A binder at this site on an ArsR/SmtB family transcription factor from the Bacillus cereus group must cover a chemically mixed surface. Lysines and glutamates lie among small polar residues, a proline and a phenylalanine, spread over helix, loop and strand, and any polar group that is buried needs a partner to replace the water it loses. The binder is a nanobody of 112 residues. All structures and binding outcomes here are computed, and none has been measured.

Target sequence: MTTTKTISIETYEEKAEMLKLMGHPVRLKMLQGLINGPKNVSTIQSELDLPQSTISQHLGKLKSAKIVSSDRKGLEIFYQVRSADVKSLVDVLL

Starting nanobody: EVQLVESGGGLVQAGGSLRLSCVASGITIIGIQMAWYRQPPGNERDWVATIYDTNTLYADSVKGRFTVSRDNAKNTLYLQMNSLEPEDTATYYCWDYKAKIWGQGTLVTVSS

Computed backbone of the complex, before any changes:
């Protein structure tokens, strides 16, 4: 064997879950809009033209998978993508 | 109709300060998320700072050195840049999330 580098099974599981949760048309469009800076919910809603309940469900899935992070400022919640992996995937695919 | 005009860029030595302005016309900036972005030479456009109402957020690289603000009476967004570093060299743009437009940009060059 010419290499000593090994990637753990946990890493494969984490990346597979990330890809699985990214694999939705709405979530891909949402991520494309978020990789370049944070947005509050009303901005995301206006860009996607979807009901707020739908937006919240998708953001919830992305947040629970740690694909996006949130920052509460008073009554507003701002979401952003901090992962270079997510940015790279969106840039390649879109 | 809707137009953003950035100004205030220039050449400054490291450690210096500049204040950028972005004057909006054709749309009020009140109640709209606005942001500053920058594009370093030969690189992608990067997010710098966001303002919505009284809430502000900053990229880690500028936190504590840059301050975004606005003057509603003048329909103008500001970026106060202090303790400038050569890495801050870029063309700076304001972005209106509702109108989805960029300004022409203003070049900031920070020399060592």
């Amino acid at each position: 064997m010419t290499t000593t580098k090994t990637i753990s099974i946990e890493t494969y599981e984490e990346k597979a879950e990330m890809l699985k949760l990214m694999g939705h048309p709405v979530r891909l469009k949402m991520l494309q809009g978020l990789i370049n800076g944070p947005k509050n919910v009303s901005t995301i809603q206006s860009e996607l033209d979807l009901p707020q309940s739908t937006i919240s469900q998708h953001l919830g899935k992305l947040k629970s998978a740690k694909i996006v992070s949130s920052d509460r400022k008073g009554l507003e919640i701002f979401y952003q993508v901090r992962s270079a992996d997510v940015k790279s995937l969106v840039d390649v695919l879109l | 109709e809707v137009q953003l005009v950035e100004s205030g860029g220039g050449l400054v030595q490291a450690g210096g300060s500049l204040r950028l302005s972005c004057v909006a016309s054709g749309i009020t900036i009140i109640g709209i998320q606005m942001a500053w972005y920058r594009q370093p030479p030969g690189n992608e456009r990067d997010w710098v700072a966001t303002i919505y109402d009284t809430n502000t957020l900053y990229a880690d690289s500028v936190k504590g050195r840059f301050t975004v603000s606005r003057d509603n009476a003048k329909n103008t967004l500001y970026l106060q840049m202090n303790s400038l570093e050569p890495e801050d060299t870029a063309t700076y743009y304001c972005w209106d999330y509702k109108a989805k437009i960029w300004g022409q940009g203003t070049l900031v060059t920070v020399s060592s």

Residues are numbered sequentially along each chain, without an antibody numbering scheme. In the starting model, the binder's CDR1 residue Gln33 hydrogen-bonds to the target's Thr43 and to the backbone of Pro38 and Asn40. Framework residues Tyr37 and Trp47 meet the target's loop region from Asn36 to Pro38. CDR2 lies on the target's strands around Lys73, Glu76 and Phe78, while Tyr97 of CDR3 rests against the target's Lys39 and Thr43. Each step is compared with the template, meaning the best design so far, and swaps are always in the binder.

Step 1 puts phenylalanine in place of Tyr52 in CDR2, and predicted binding is weaker. The tyrosine packs against the target's Glu76 and Phe78. The swap removes only its hydroxyl, yet the variant cannot be placed reliably on the target, so there are no new contacts to explain the loss. The starting design remains the template.

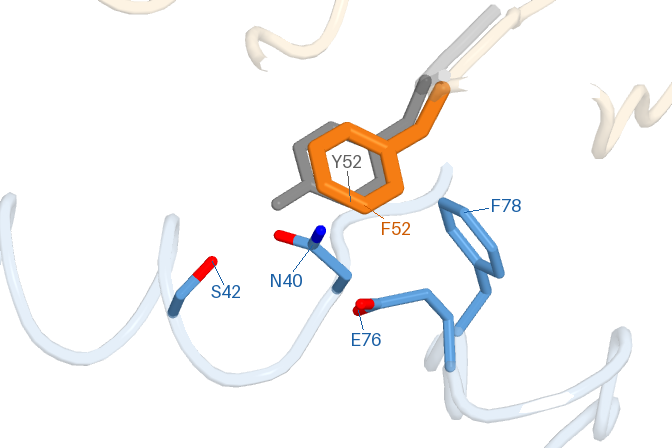
Phenylalanine in place of Tyr52, with the old side chain gray, the new one orange and the target's Asn40, Ser42, Glu76 and Phe78 blue. Each close-up shows one of several predicted models, with close polar atoms joined by dashes; a bond that most other predictions lack is treated as absent in the text.

Step 2 combines phenylalanine in place of Tyr52 with two CDR3 swaps, glycine in place of Tyr97 and glutamine in place of Lys100. Predicted binding is stronger. Phe52 keeps the tyrosine's contacts, Gly97 only grazes the target's Thr43 and Ser46, and Gln100 settles against the target's Glu47, which the lysine hardly reached. The binder's Trp95 now packs on Lys39 and Thr43, the target residues that Tyr97 had covered. Since Phe52 alone was unfavorable, the CDR3 swaps presumably matter, but this step cannot separate them. All three are carried forward.

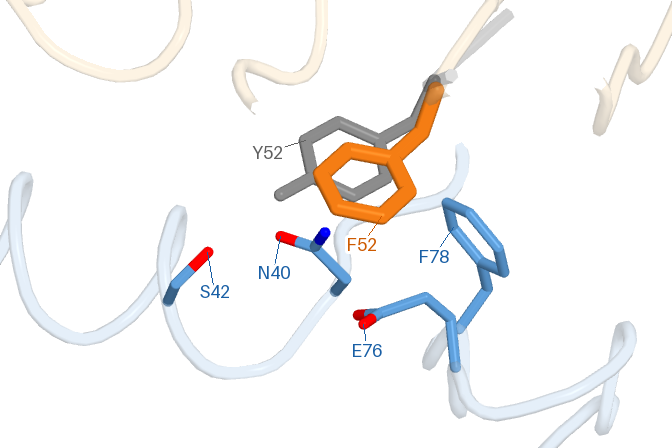
Phenylalanine in place of Tyr52, shown with the target's Asn40, Ser42, Glu76 and Phe78.

Step 3, asparagine in place of Gly97, makes predicted binding much weaker. The glycine sits at the edge of the target's Thr43 and Ser46, and with asparagine no dependable arrangement of the complex emerges. A side chain here may crowd the target helix, or CDR3 may need the backbone freedom of glycine, although the starting design did accommodate tyrosine. Glycine stays.

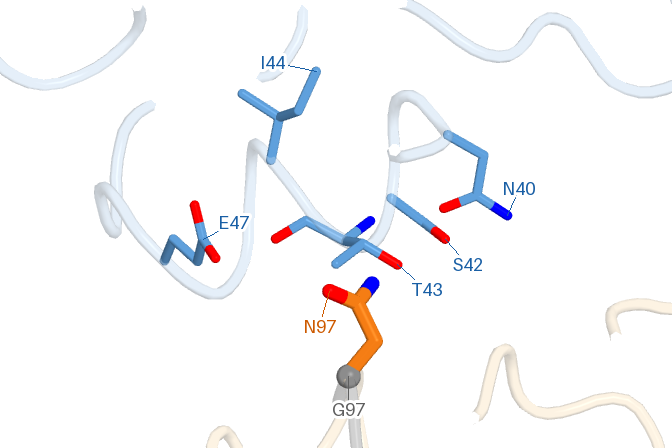
Asparagine in place of Gly97, laid onto the earlier design's pose, with the target's Asn40, Thr43 and Glu47 among the residues drawn.

Step 4 puts lysine back in place of Gln100, and predicted binding falls sharply. Glutamine packs on the target's Glu47, whereas the lysine variant has no trustworthy pose. This reversal isolates one swap from step 2 and shows that the template depends on it, even though a positive charge near a glutamate might seem attractive. Gln100 is retained.

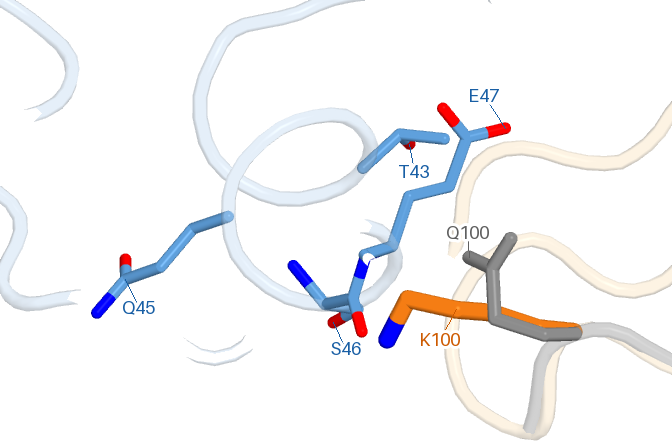
Lysine in place of Gln100, laid onto the earlier design's pose beside the target's Thr43, Gln45, Ser46 and Glu47.

With alanine in place of Asp53 in CDR2, step 5 gives stronger predicted binding. The aspartate has no consistent contact, and the alanine merely brushes the target's Glu76. Around it, the binder's Thr56 gains a backbone hydrogen bond to the target's Lys73, Phe52 reaches the target's Asn40, and Gln33 trades packing on the target's Phe78 for Thr43. Removing a negative charge near Glu76 plausibly lets the loop sit closer. Ala53 joins the template.

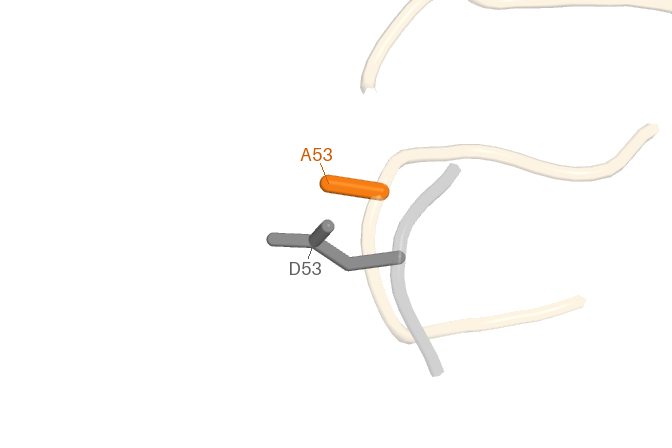
Alanine in place of Asp53, with no target residue close enough to be drawn.

Step 6 brings together tyrosine in place of Phe52, phenylalanine in place of Gly97 and serine in place of Ala99. Predicted binding is much weaker. In the template, Phe52 lies against the target's Asn40, Glu76 and Phe78, Gly97 skims the target helix, and Ala99 makes no lasting contact. The variant's position on the target is uncertain. Filling position 97 is a reasonable suspect after step 3, but no single swap can be blamed, and none is kept.

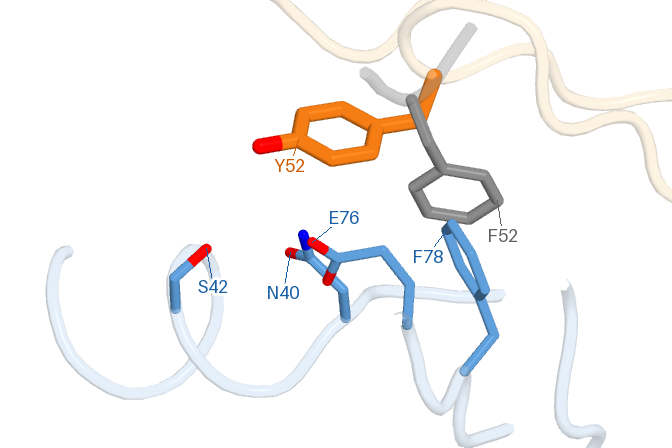
Tyrosine in place of Phe52, shown with the target's Asn40, Ser42, Glu76 and Phe78.

In step 7, leucine in place of Gln100 weakens predicted binding. Leucine still packs on the target's Glu47 and adds Ser46, while the binder's Phe52 picks up the target's Lys39. The wider contact brings no benefit, perhaps because a hydrocarbon side chain covers polar groups without offering them a partner. The template is unchanged.

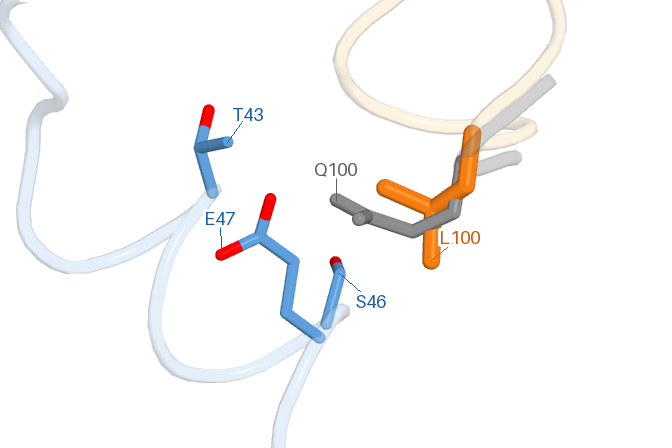
Leucine in place of Gln100 beside the target's Thr43, Ser46 and Glu47.

Step 8 tries leucine in place of Thr50 in CDR2, and predicted binding is weaker. Threonine has only a glancing contact with the target's Pro38, while leucine packs on both Pro38 and Phe78. However, the binder's Phe52 loses the target's Asn40, and Gln33 loses the target's Lys39. Nonpolar chemistry should suit this patch, so the shape of leucine may be unsettling its neighbors. The swap is dropped.

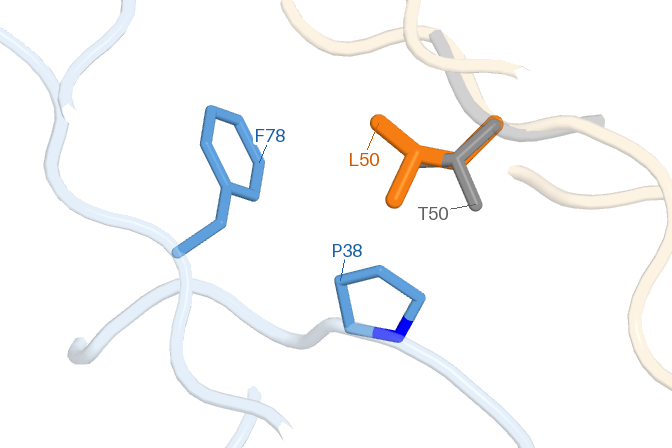
Leucine in place of Thr50, with the target's Pro38 and Phe78.

Valine in place of Ile32 in CDR1, at step 9, leaves predicted binding essentially unchanged. Neither side chain makes sustained contact with the target, which fits the lack of response to removing one carbon. The template keeps isoleucine.

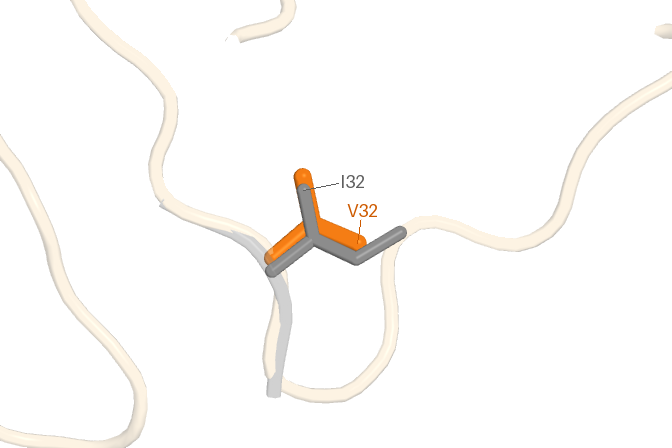
Valine in place of Ile32, with no target residue within drawing range.

Predicted binding weakens in step 10, with isoleucine in place of Leu57 in CDR2. Both isomers pack on the target's Pro38 and Phe78, so the contacts do not explain the difference. Branching closer to the backbone may simply fit less well here. Leucine stays.

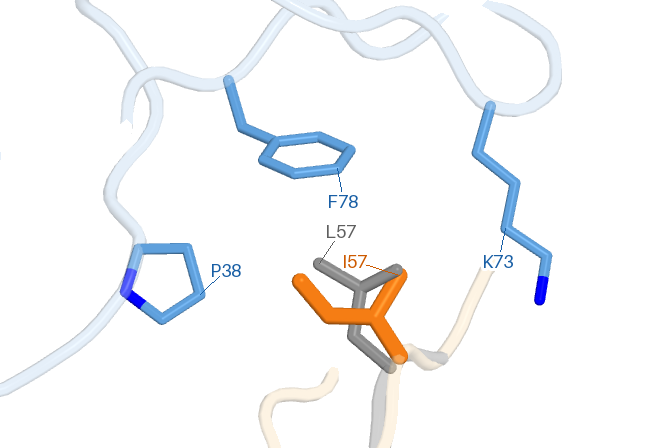
Isoleucine in place of Leu57, near the target's Pro38, Lys73 and Phe78.

Step 11 puts tryptophan in place of Leu57, and predicted binding is far weaker. Leucine's fit against the target's Pro38 and Phe78 gives way to a complex that cannot be modelled with confidence. The indole is probably too large, and together with step 10 this suggests that shape matters here as well as hydrophobicity. Leucine again stays.

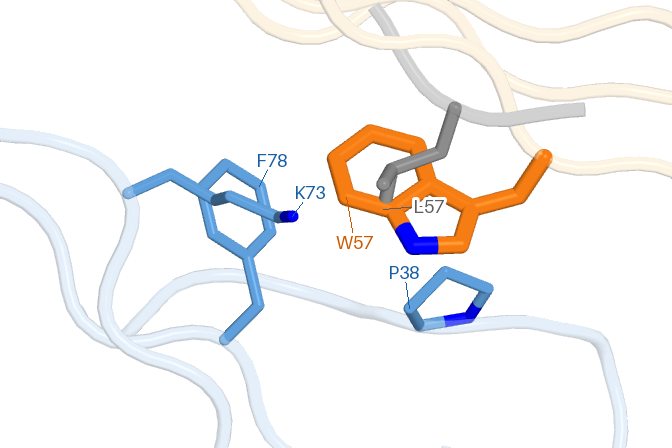
Tryptophan in place of Leu57, near the target's Pro38, Lys73 and Phe78.

Alanine in place of Asn55 in CDR2 strengthens predicted binding in step 12. The asparagine's hydrogen bond to the backbone of the target's Lys73 disappears, but alanine packs on both Lys73 and Glu76. The binder's Ala53 and Thr54 gain backbone hydrogen bonds to the target's Glu76, and the Thr54 side chain bonds to it too. A close approach of like charges, the binder's Glu44 and the target's Asp91, is also relieved. The smaller residue appears to let the loop settle around Glu76, and Ala55 is carried forward.

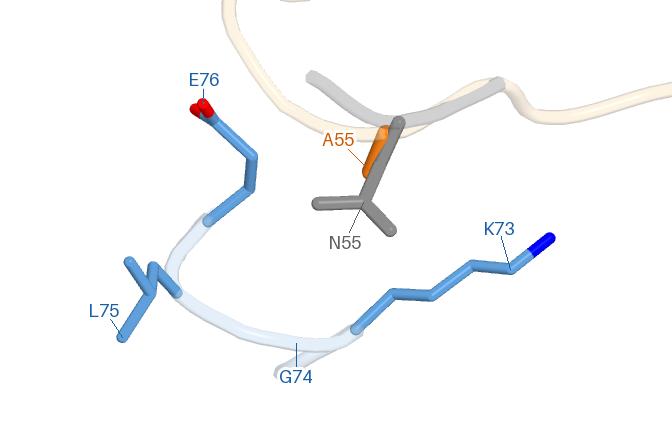
Alanine in place of Asn55, with the target's Lys73, Gly74, Leu75 and Glu76.

Step 13 puts isoleucine in place of Thr50, and predicted binding is stronger. A marginal touch on the target's Pro38 becomes real packing, although the binder's Gln33, Tyr37 and Trp47 lose packing on the target's Lys39, Asn36 and Gly37, respectively. Isoleucine keeps threonine's branching next to the backbone while presenting hydrocarbon to the proline ring. Unlike leucine, it leaves Phe52 on the target's Asn40. Shape may account for the contrast, though leucine was tried on an earlier template. Ile50 is adopted.

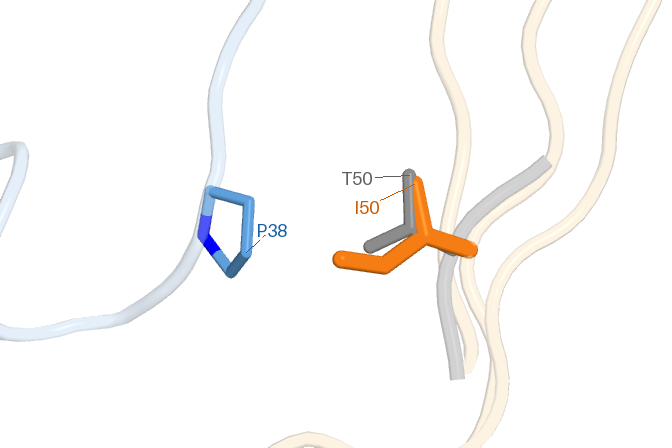
Isoleucine in place of Thr50 beside the target's Pro38.

Step 14, arginine in place of Gln100, yields much weaker predicted binding. Arginine keeps the packing on the target's Glu47 and adds hydrogen bonds to the side chain and backbone of Ser46. Meanwhile the binder's Gln33 loses packing on the target's Thr43, and Thr54 loses packing on the target's Glu76. The long side chain may secure its local bonds by shifting the rest of the binder. The template retains glutamine, the only neutral polar residue tried here.

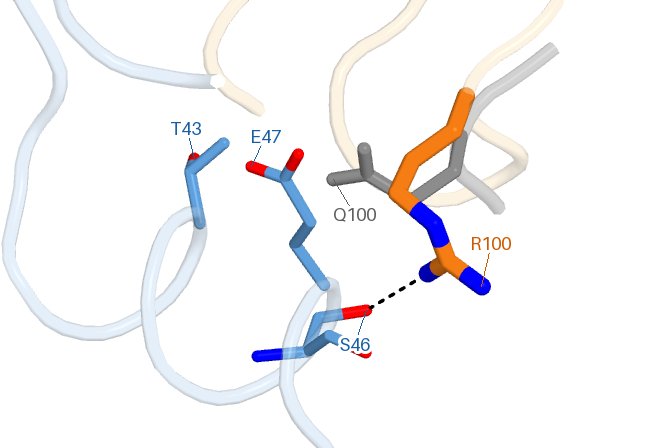
Arginine in place of Gln100 beside the target's Thr43, Ser46 and Glu47.

With isoleucine in place of Thr54 in CDR2, step 15 greatly weakens predicted binding. Threonine engages the target's Glu76 through its backbone, its hydroxyl and close packing. Isoleucine holds no stable contact, and the neighboring Ala55 also leaves Glu76. The hydroxyl probably helps anchor the loop to the carboxylate, which a bulkier hydrocarbon cannot do. Thr54 stays.

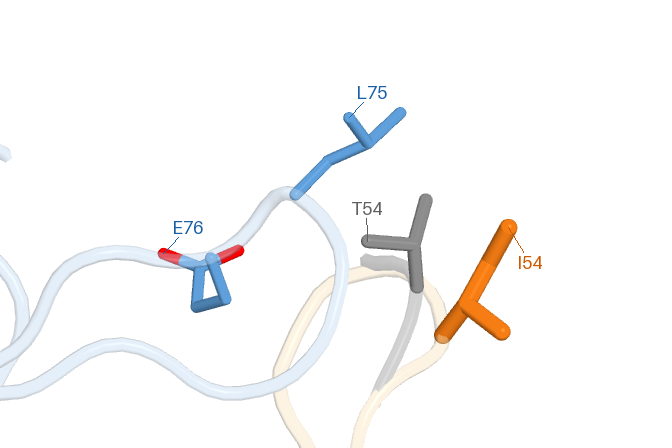
Isoleucine in place of Thr54, with the target's Leu75 and Glu76.

Step 16 tries lysine in place of Gly97, and predicted binding is much weaker. Glycine's light contact with the target's Thr43 and Ser46 is replaced by an unresolved binding mode. As with asparagine, crowding or lost backbone freedom is a likely cause, and the swap is not kept.

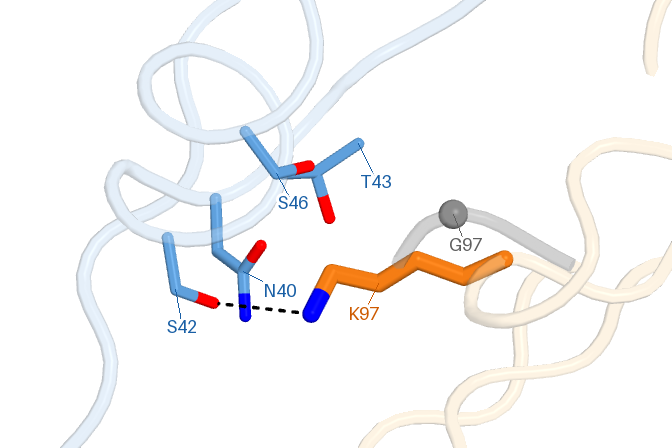
Lysine in place of Gly97, with the target's Asn40, Ser42, Thr43 and Ser46.

The best design overall is the template from step 13, carrying Ile50, Phe52, Ala53, Ala55, Gly97 and Gln100. Its predicted binding is much stronger than that of the starting nanobody, and its interface is modelled with confidence.

Final nanobody: EVQLVESGGGLVQAGGSLRLSCVASGITIIGIQMAWYRQPPGNERDWVAIIFATATLYADSVKGRFTVSRDNAKNTLYLQMNSLEPEDTATYYCWDGKAQIWGQGTLVTVSS

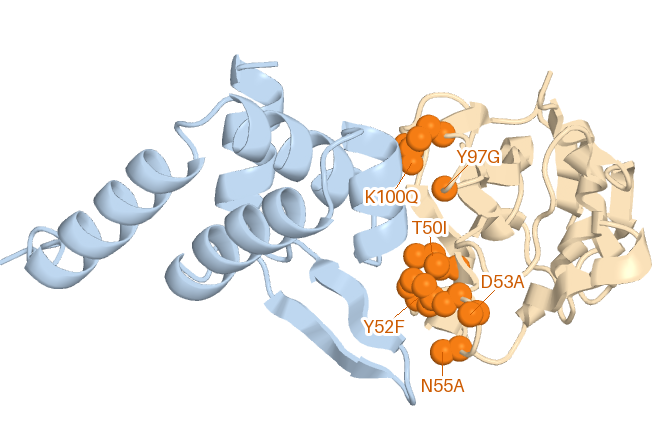
The whole final complex, with the target pale blue, the binder pale orange and the side chains that differ from the start as orange spheres.

For this target, the predictions favor a closely fitted nonpolar surface over its Pro38 and Phe78, supplied by the binder's Trp47, Ile50, Phe52 and Leu57. Phenylalanine at 52 is supported only alongside the CDR3 swaps. At the target's Lys73 and Glu76, they favor a compact CDR2, with alanines at 53 and 55, a threonine hydroxyl at 54, and backbone hydrogen bonds from Ala53, Thr54 and Thr56. The binder's Gln33 and Tyr37, never varied, bond to the target's backbone between Asn36 and Asn40, and Trp95, also unvaried, covers the target's Lys39 and Thr43. Along the target helix from Thr43 to Glu47, the predictions favor glycine at binder position 97 and a neutral amide at 100. They disfavor added side chains at 97, a positive charge or leucine at 100, aspartate at 53, isoleucine at 54, leucine at 50, and isoleucine or tryptophan at 57. Extra contacts at one position are no guarantee of stronger predicted binding, particularly when other contacts are lost in exchange.